Interviewer: The target is a YbaK/EbsC family protein from Gammaproteobacteria, possibly just one domain, and the binder is a nanobody.

Target sequence: RQAATQEMTLVDTPNAKTIAELVEQFNLPIEKTVKTLLVKAVEDSASPLVALLVRGDHELNEVKAEKLPQVASPLTFATEEEIRALVNAGPGSLGPVNMPVPVIIDRTVAVMSDFAAGANIDGKHYFGINWDRYVATPEVADIRNVVAGDPSPDGKGTLLIKRGIEVGHIFQ

Starting nanobody: QVQLQESGGGLVQPGGSLRLSCAASGSIFSNSVLGWYRQPPGKQREWVATINSGGYTAYADSVKGRFAISRDNAKNTVYLQMNDLKPEDTAVYYCNALRNGEASWGQGTQVTVSS

Structure prediction before any mutation:
């Protein structure tokens, strides 16, 4: 993980609710953005929801996420009403700092520095977030879809992603 | 350290009402999501209702329209008004305070709905 170079700053983002809008309006590298997805927790949890974080250009892998002991099966995304009852903010403004529910982050998110995410306040983001500065490093898991350039399953090359559905014969 | 204490449980006939109370420390009360959970006999604990610091509420489908969660910030107390009680509402009821991914729990109060 690279060293932190920024202080965490609360930034007004009234017109940025998607990663694409945030990147465009604030000229952020997309690999420095994090998106937060809230899903139903298992019934005996201390929280009705769990927050799952992936890098802004990545996709949640619902099959991997559903295998987590904290996540209800089948995996169910929270509605906006359910989110607001816990976080006091809506989709597009969610992030790890002061998140009331348990947080699980993708391995890629765990090694990020100086990243941007929602502030859990409508229309606001934190820029320059670093783990163990203003937010403790949460539980880490592998919860994202593969992307081009990832190591192949056998460790001998990198994946190529063709247009459409990824297929297992794309090594090398 | 947050202390949560439930009260108001008891024995009630079907169709009756009870109001549960949960008192919490002030600093954690104002910064926490407060919830009611219940554990029916022989079953896992399940979520019942939540109220956040802004006053937004959500309910499990099984209690919608019958139960109402509220908070009194001056008294650092969260309430669960339970109306039209049914035998399947019989459980130990717990309040919790959820903050930064961690929960504090009360000891629970028994609610029994029986003829």
């Amino acid at each position: 993980r690279q060293a932190a170079t920024q202080e965490m700053t609360l930034v007004d983002t009234p017109n940025a609710k998607t990663i694409a809008e945030l990147v465009e309006q604030f000229n952020l590298p997309i690999e420095k953005t994090v998106k937060t997805l809230l899903v139903k927790a298992v019934e005996d949890s201390a929280s009705p929801l769990v927050a799952l974080l992936v890098r802004g250009d990545h996709e949640l892998n619902e099959v991997k996420a559903e295998k987590l002991p904290q996540v209800a099966s089948p995996l169910t995304f929270a509605t906006e009403e359910e989110i607001r009852a816990l976080v006091n903010a809506g989709p597009g403004s969610l992030g790890p700092v002061n998140m009331p529910v348990p947080v699980i982050i993708d391995r890629t998110v765990a090694v990020m520095s100086d990243f941007a995410a929602g502030a859990n306040i409508d229309g606001k983001h934190y820029f320059g977030i670093n783990w163990d500065r203003y937010v403790a490093t949460p539980e880490v898991a592998d919860i994202r879809n593969v992307v081009a350039g990832d190591p192949s399953p056998d460790g001998k090359g990198t994946l190529l992603i063709k247009r459409g559905i990824e297929v297992g014969h794309i090594f090398q | 350290q947050v202390q949560l204490q439930e009260s108001g449980g008891g024995l009630v006939q079907p169709g009756g009402s009870l109001r549960l109370s949960c008192a919490a420390s002030g600093s954690i009360f104002s910064n926490s999501v407060l919830g009611w959970y219940r554990q029916p006999p022989g079953k896992q604990r399940e979520w019942v209702a939540t109220i956040n610091s802004g006053g937004y509420t959500a309910y499990a489908d099984s209690v919608k329209g019958r139960f109402a969660i509220s908070r009194d910030n001056a008294k650092n107390t969260v309430y669960l008004q339970m109306n039209d009680l049914k035998p399947e509402d019989t459980a130990v009821y717990y309040c919790n305070a959820l903050r930064n991914g961690e929960a504090s729990w009360g000891q629970g109060t028994q609610v029994t709905v029986s003829s």

Where is the site?

Designer: It spans a helical stretch of the target, E81 to V87, and loop residues E43 to P48, N88 and N98 to P102. All structures and binding effects here are computed, not measured. Nanobody numbering is sequential along the chain, and every edit is to the nanobody.

Interviewer: In the first round, is V33K predicted to be preferred over the starting design?

Designer: No, the start is strongly favored. V33, in CDR1, rests against the target's L86 and P100, while the lysine variant has no reliable placement. A long, charged side chain probably suits that nonpolar patch poorly.

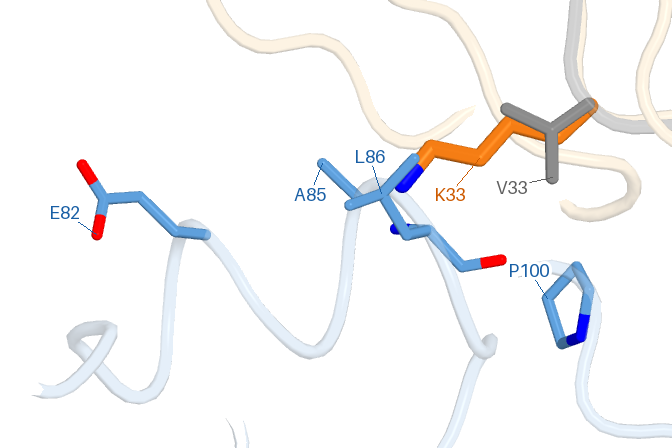
V33K laid onto the earlier pose near target E82, A85, L86 and P100, with the old side chain gray, the new orange and target residues blue. These views use one predicted model apiece and draw its polar contacts as dashes; some don't hold up in repeat predictions, and the text doesn't count them.

Interviewer: Is L98I expected to bind more or less avidly than the start?

Designer: Much less avidly. L98, in CDR3, nestles against target S47, P100 and V101, and with isoleucine the complex becomes uncertain. The two are equal in size, so branching nearer the backbone may spoil the fit.

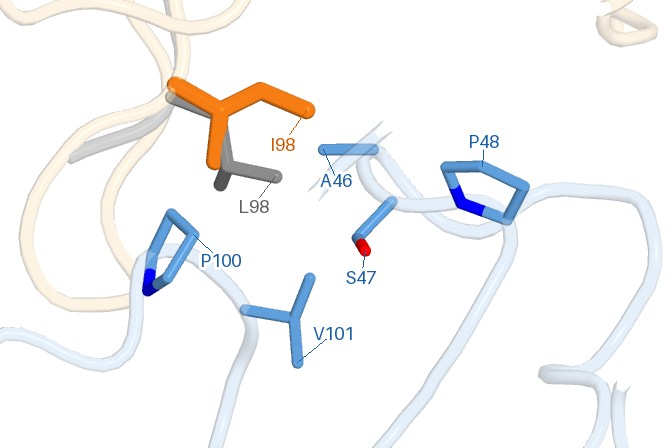
L98I with target A46, S47, P48, P100 and V101.

Interviewer: Does V33I raise, lower or preserve predicted binding?

Designer: It lowers it sharply. Isoleucine keeps valine's greasy character, yet finds no convincing arrangement against target L86 and P100. Taken with lysine, that suggests little room for a longer side chain.

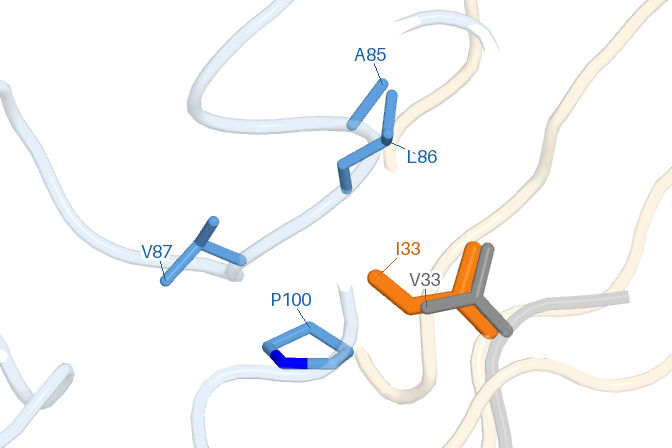
V33I with target A85, L86, V87 and P100.

Interviewer: How would you classify the modelled effect of V33P on affinity?

Designer: Strongly enhancing, so it becomes the best design so far. Proline touches target L86 and P100, as valine does. Elsewhere, the binder's Q44 gains a hydrogen bond to target D44, and its A58 meets target E82. Binder N52 gives up target L86 but bonds to the backbone of A85. The compact, rigid ring may seat the whole nanobody better.

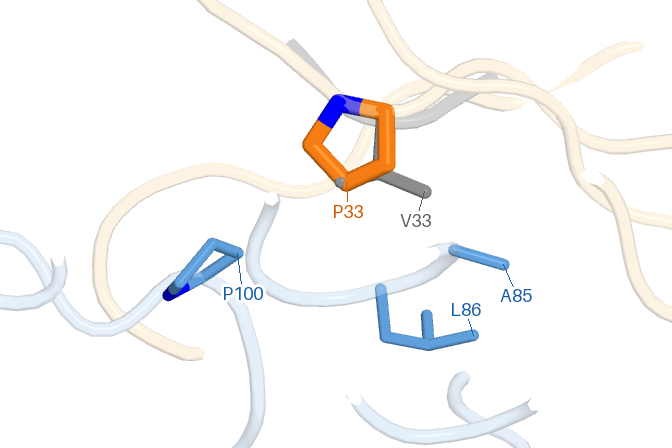
V33P with target A85, L86 and P100.

Interviewer: Would the predictions prefer N96L over that proline design?

Designer: No, the proline design leads by far. N96, in CDR3, hydrogen-bonds to the backbone of target A46, which leucine's side chain cannot do; it merely grazes that residue. Binder T50 gains contact with target A85, but Y37 loses its packing against A46, and N52 its bond to A85. A polar anchor seems important here.

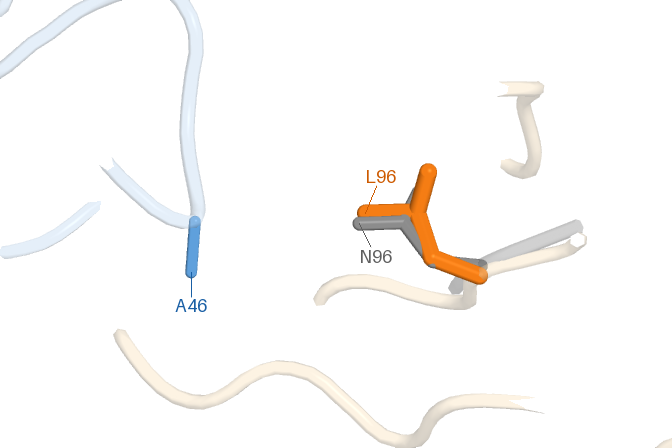
N96L with target A46.

Interviewer: Should N52S bind more or less avidly, as modelled?

Designer: Far less avidly. N52, in CDR2, hydrogen-bonds to target N88 and the backbone of R84 and A85, at the helix's end. With serine, no dependable pose emerges. Its short hydroxyl probably cannot span the partners that an amide reaches.

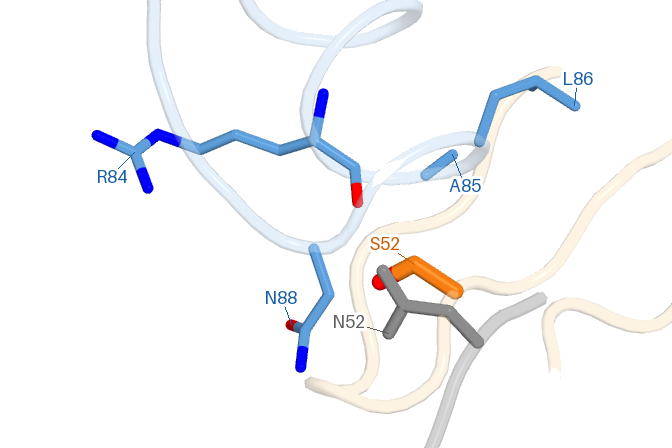
N52S laid onto the earlier pose near target R84, A85, L86 and N88.

Interviewer: What does A103F do to computed binding?

Designer: It lowers it greatly. A103, in CDR3, only brushes target A46, and the phenylalanine variant cannot be placed with confidence. The aromatic ring may crowd the edge of the interface.

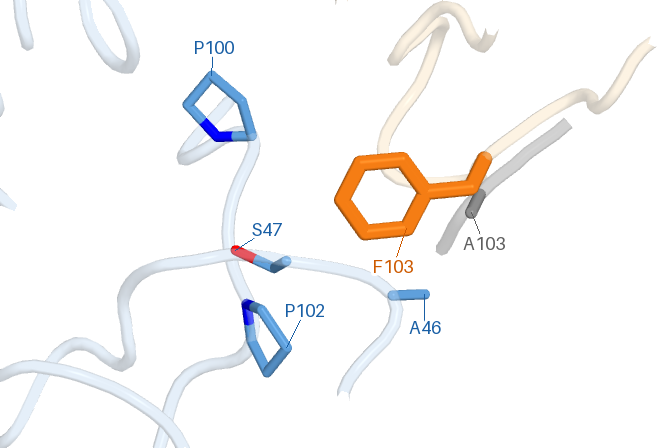
A103F laid onto the earlier pose near target A46, S47, P100 and P102.

Interviewer: Is A103P predicted to be enhancing, neutral or detrimental?

Designer: Strongly detrimental. Proline actually sits closer against target A46 than alanine does, so the contacts don't explain the loss. It may restrict the CDR3 backbone unfavorably.

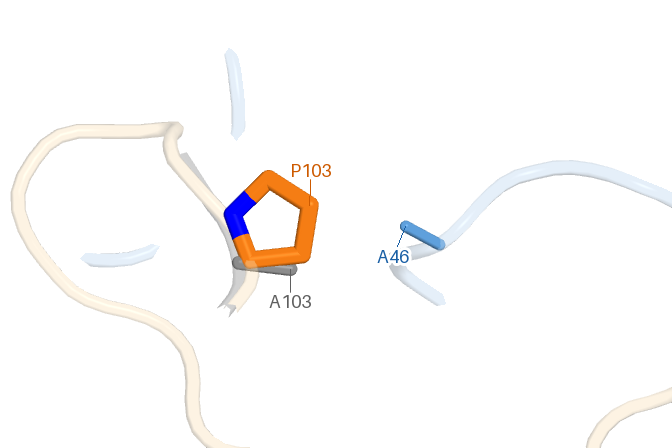
A103P with target A46.

Interviewer: Would N100L be preferred over the best design so far?

Designer: Yes, it is predicted to bind better, and it is carried forward with V33P. The binder's N100, in CDR3, skims target N98, M99 and P100, whereas leucine settles against N98. That firmer packing plausibly outweighs the loss of a hydrogen bond from binder Y37 to the backbone of target S47.

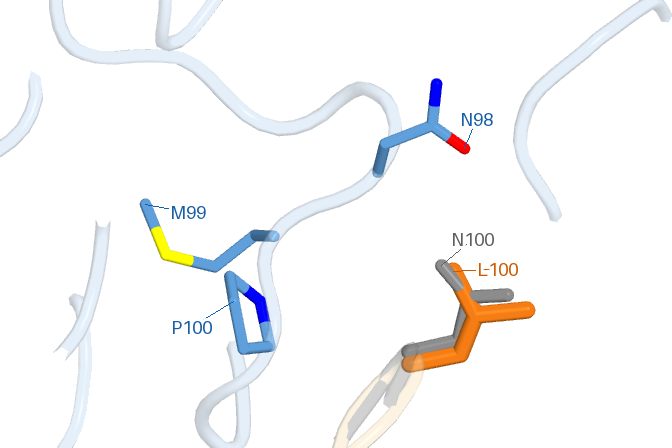
N100L with target N98, M99 and P100.

Interviewer: Against V33P/N100L, is S53A expected to bind more or less avidly?

Designer: About equally, so serine stays. S53, in CDR2, has only a glancing contact with target N88, and alanine has no consistent partner. The hydroxyl appears to contribute little.

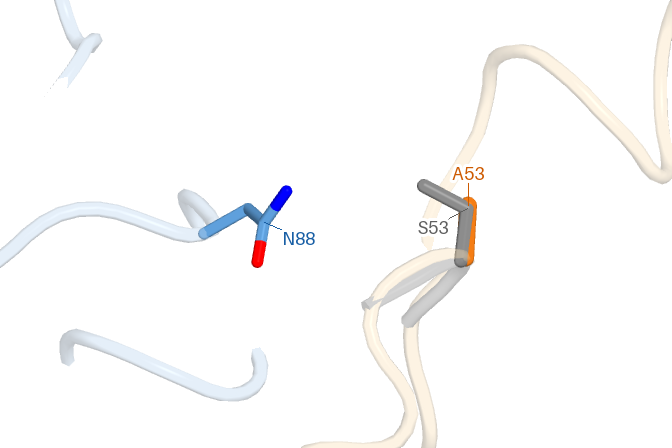
S53A with target N88.

Interviewer: Does the reversion P33V raise, lower or preserve modelled binding?

Designer: It lowers it substantially. Valine still touches target L86 and P100, and the binder's N52, Y56 and L98 gain contact with target L86, N88 and V101, respectively. But binder Q44 loses its bond to target D44, and binder A58 leaves E82. Both contacts arrive with proline and depart with it, supporting the idea that it influences overall seating.

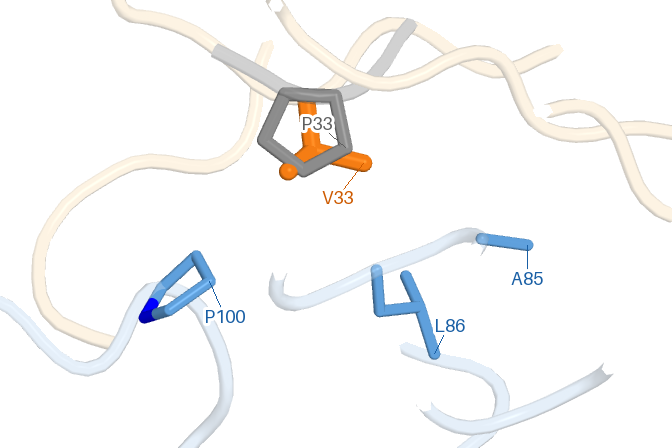
P33V with target A85, L86 and P100.

Interviewer: How do the predictions classify A103L?

Designer: As strongly detrimental. Alanine's light touch on target A46 gives way to an unresolved pose. With phenylalanine and proline also faring badly, this position seems to need something small that doesn't constrain the backbone.

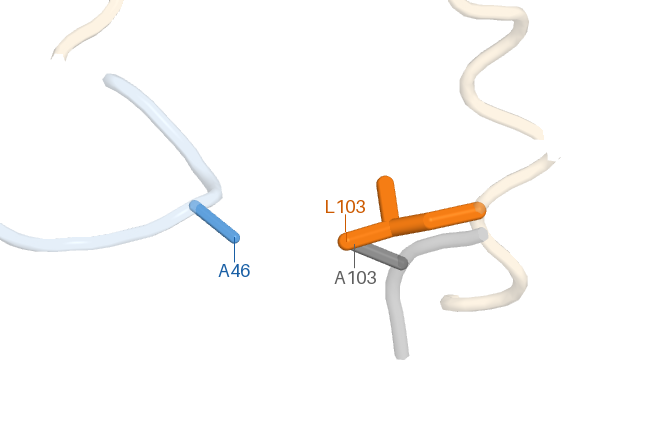
A103L with target A46.

Interviewer: Would R99L be favored over the best design so far?

Designer: No, it is predicted to bind worse. R99, in CDR3, hardly reaches target P100, and leucine makes no lasting contact. The binder gains a bond from N52 to target N88, and packing from Y56 and L98 against target A85 and L86. However, its P33 leaves target P100, its L100 leaves N98, and its N96 loses the bond to A46. A greasy residue at this apparently exposed position may unsettle the loop.

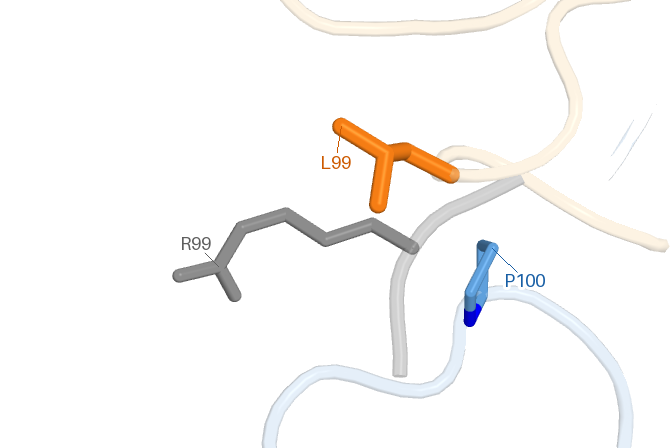
R99L with target P100.

Interviewer: Is A58I more or less avid in the predictions?

Designer: About equally avid, so alanine remains. A58, in CDR2, lies against target E81 and E82, and isoleucine extends that to A85 and L86. Binder Y56 also meets target A85, and binder G101 gains a backbone bond with target M99. The added contacts bring no evident benefit, perhaps because greasy bulk suits the neighboring glutamates poorly.

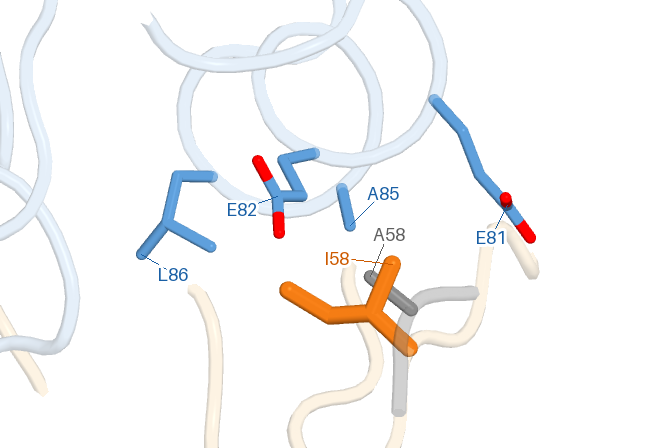
A58I with target E81, E82, A85 and L86.

Interviewer: Does R99E raise, lower or preserve expected binding?

Designer: It roughly preserves it, and arginine is retained. Both side chains just graze target P100. Since reversing the charge is tolerated and leucine is not, polarity seems to matter more here than sign.

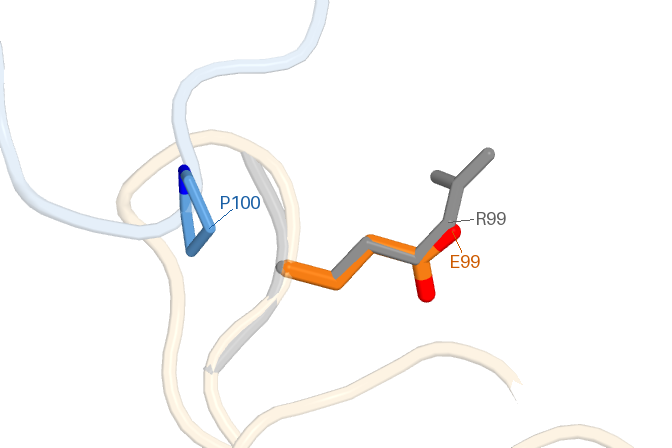
R99E with target P100.

Interviewer: Which design is best overall?

Designer: V33P/N100L, which has a confidently modelled interface and is predicted to bind far better than the start.

Final nanobody: QVQLQESGGGLVQPGGSLRLSCAASGSIFSNSPLGWYRQPPGKQREWVATINSGGYTAYADSVKGRFAISRDNAKNTVYLQMNDLKPEDTAVYYCNALRLGEASWGQGTQVTVSS

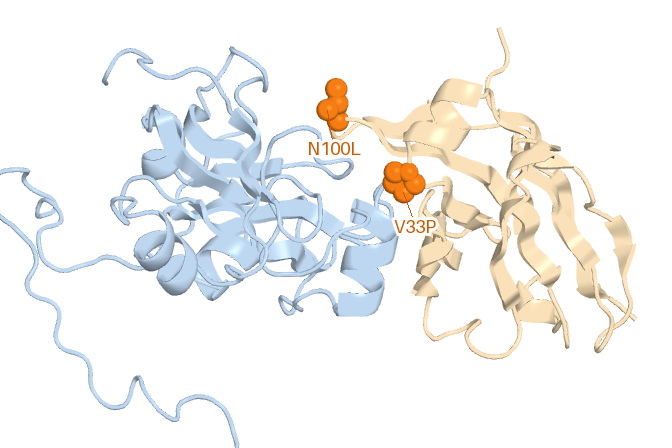
The final complex, with the target pale blue, the binder pale orange and side chains differing from the start as orange spheres.

Interviewer: What does this target want from a binder?

Designer: The predictions favor precisely shaped nonpolar side chains: proline at binder position 33 against target L86 and P100, leucine at 98 against S47 and P100, and leucine at 100 against N98. They also favor asparagines at binder positions 52 and 96, whose amides reach the target's backbone at R84/A85 and A46.

The binder's framework supports these, with Y37 and W105 at target A46, W47 at P48, and Q44 and R45 at D44, though no edit tests those positions. Binder positions 53 and 58 tolerate the substitutions tried, and 99 accepts either charge.

The predictions argue against longer side chains at binder position 33, isoleucine at 98, giving up either anchoring amide, leucine at 99, and bulk or proline at 103. Extra contact alone does not ensure better predicted binding.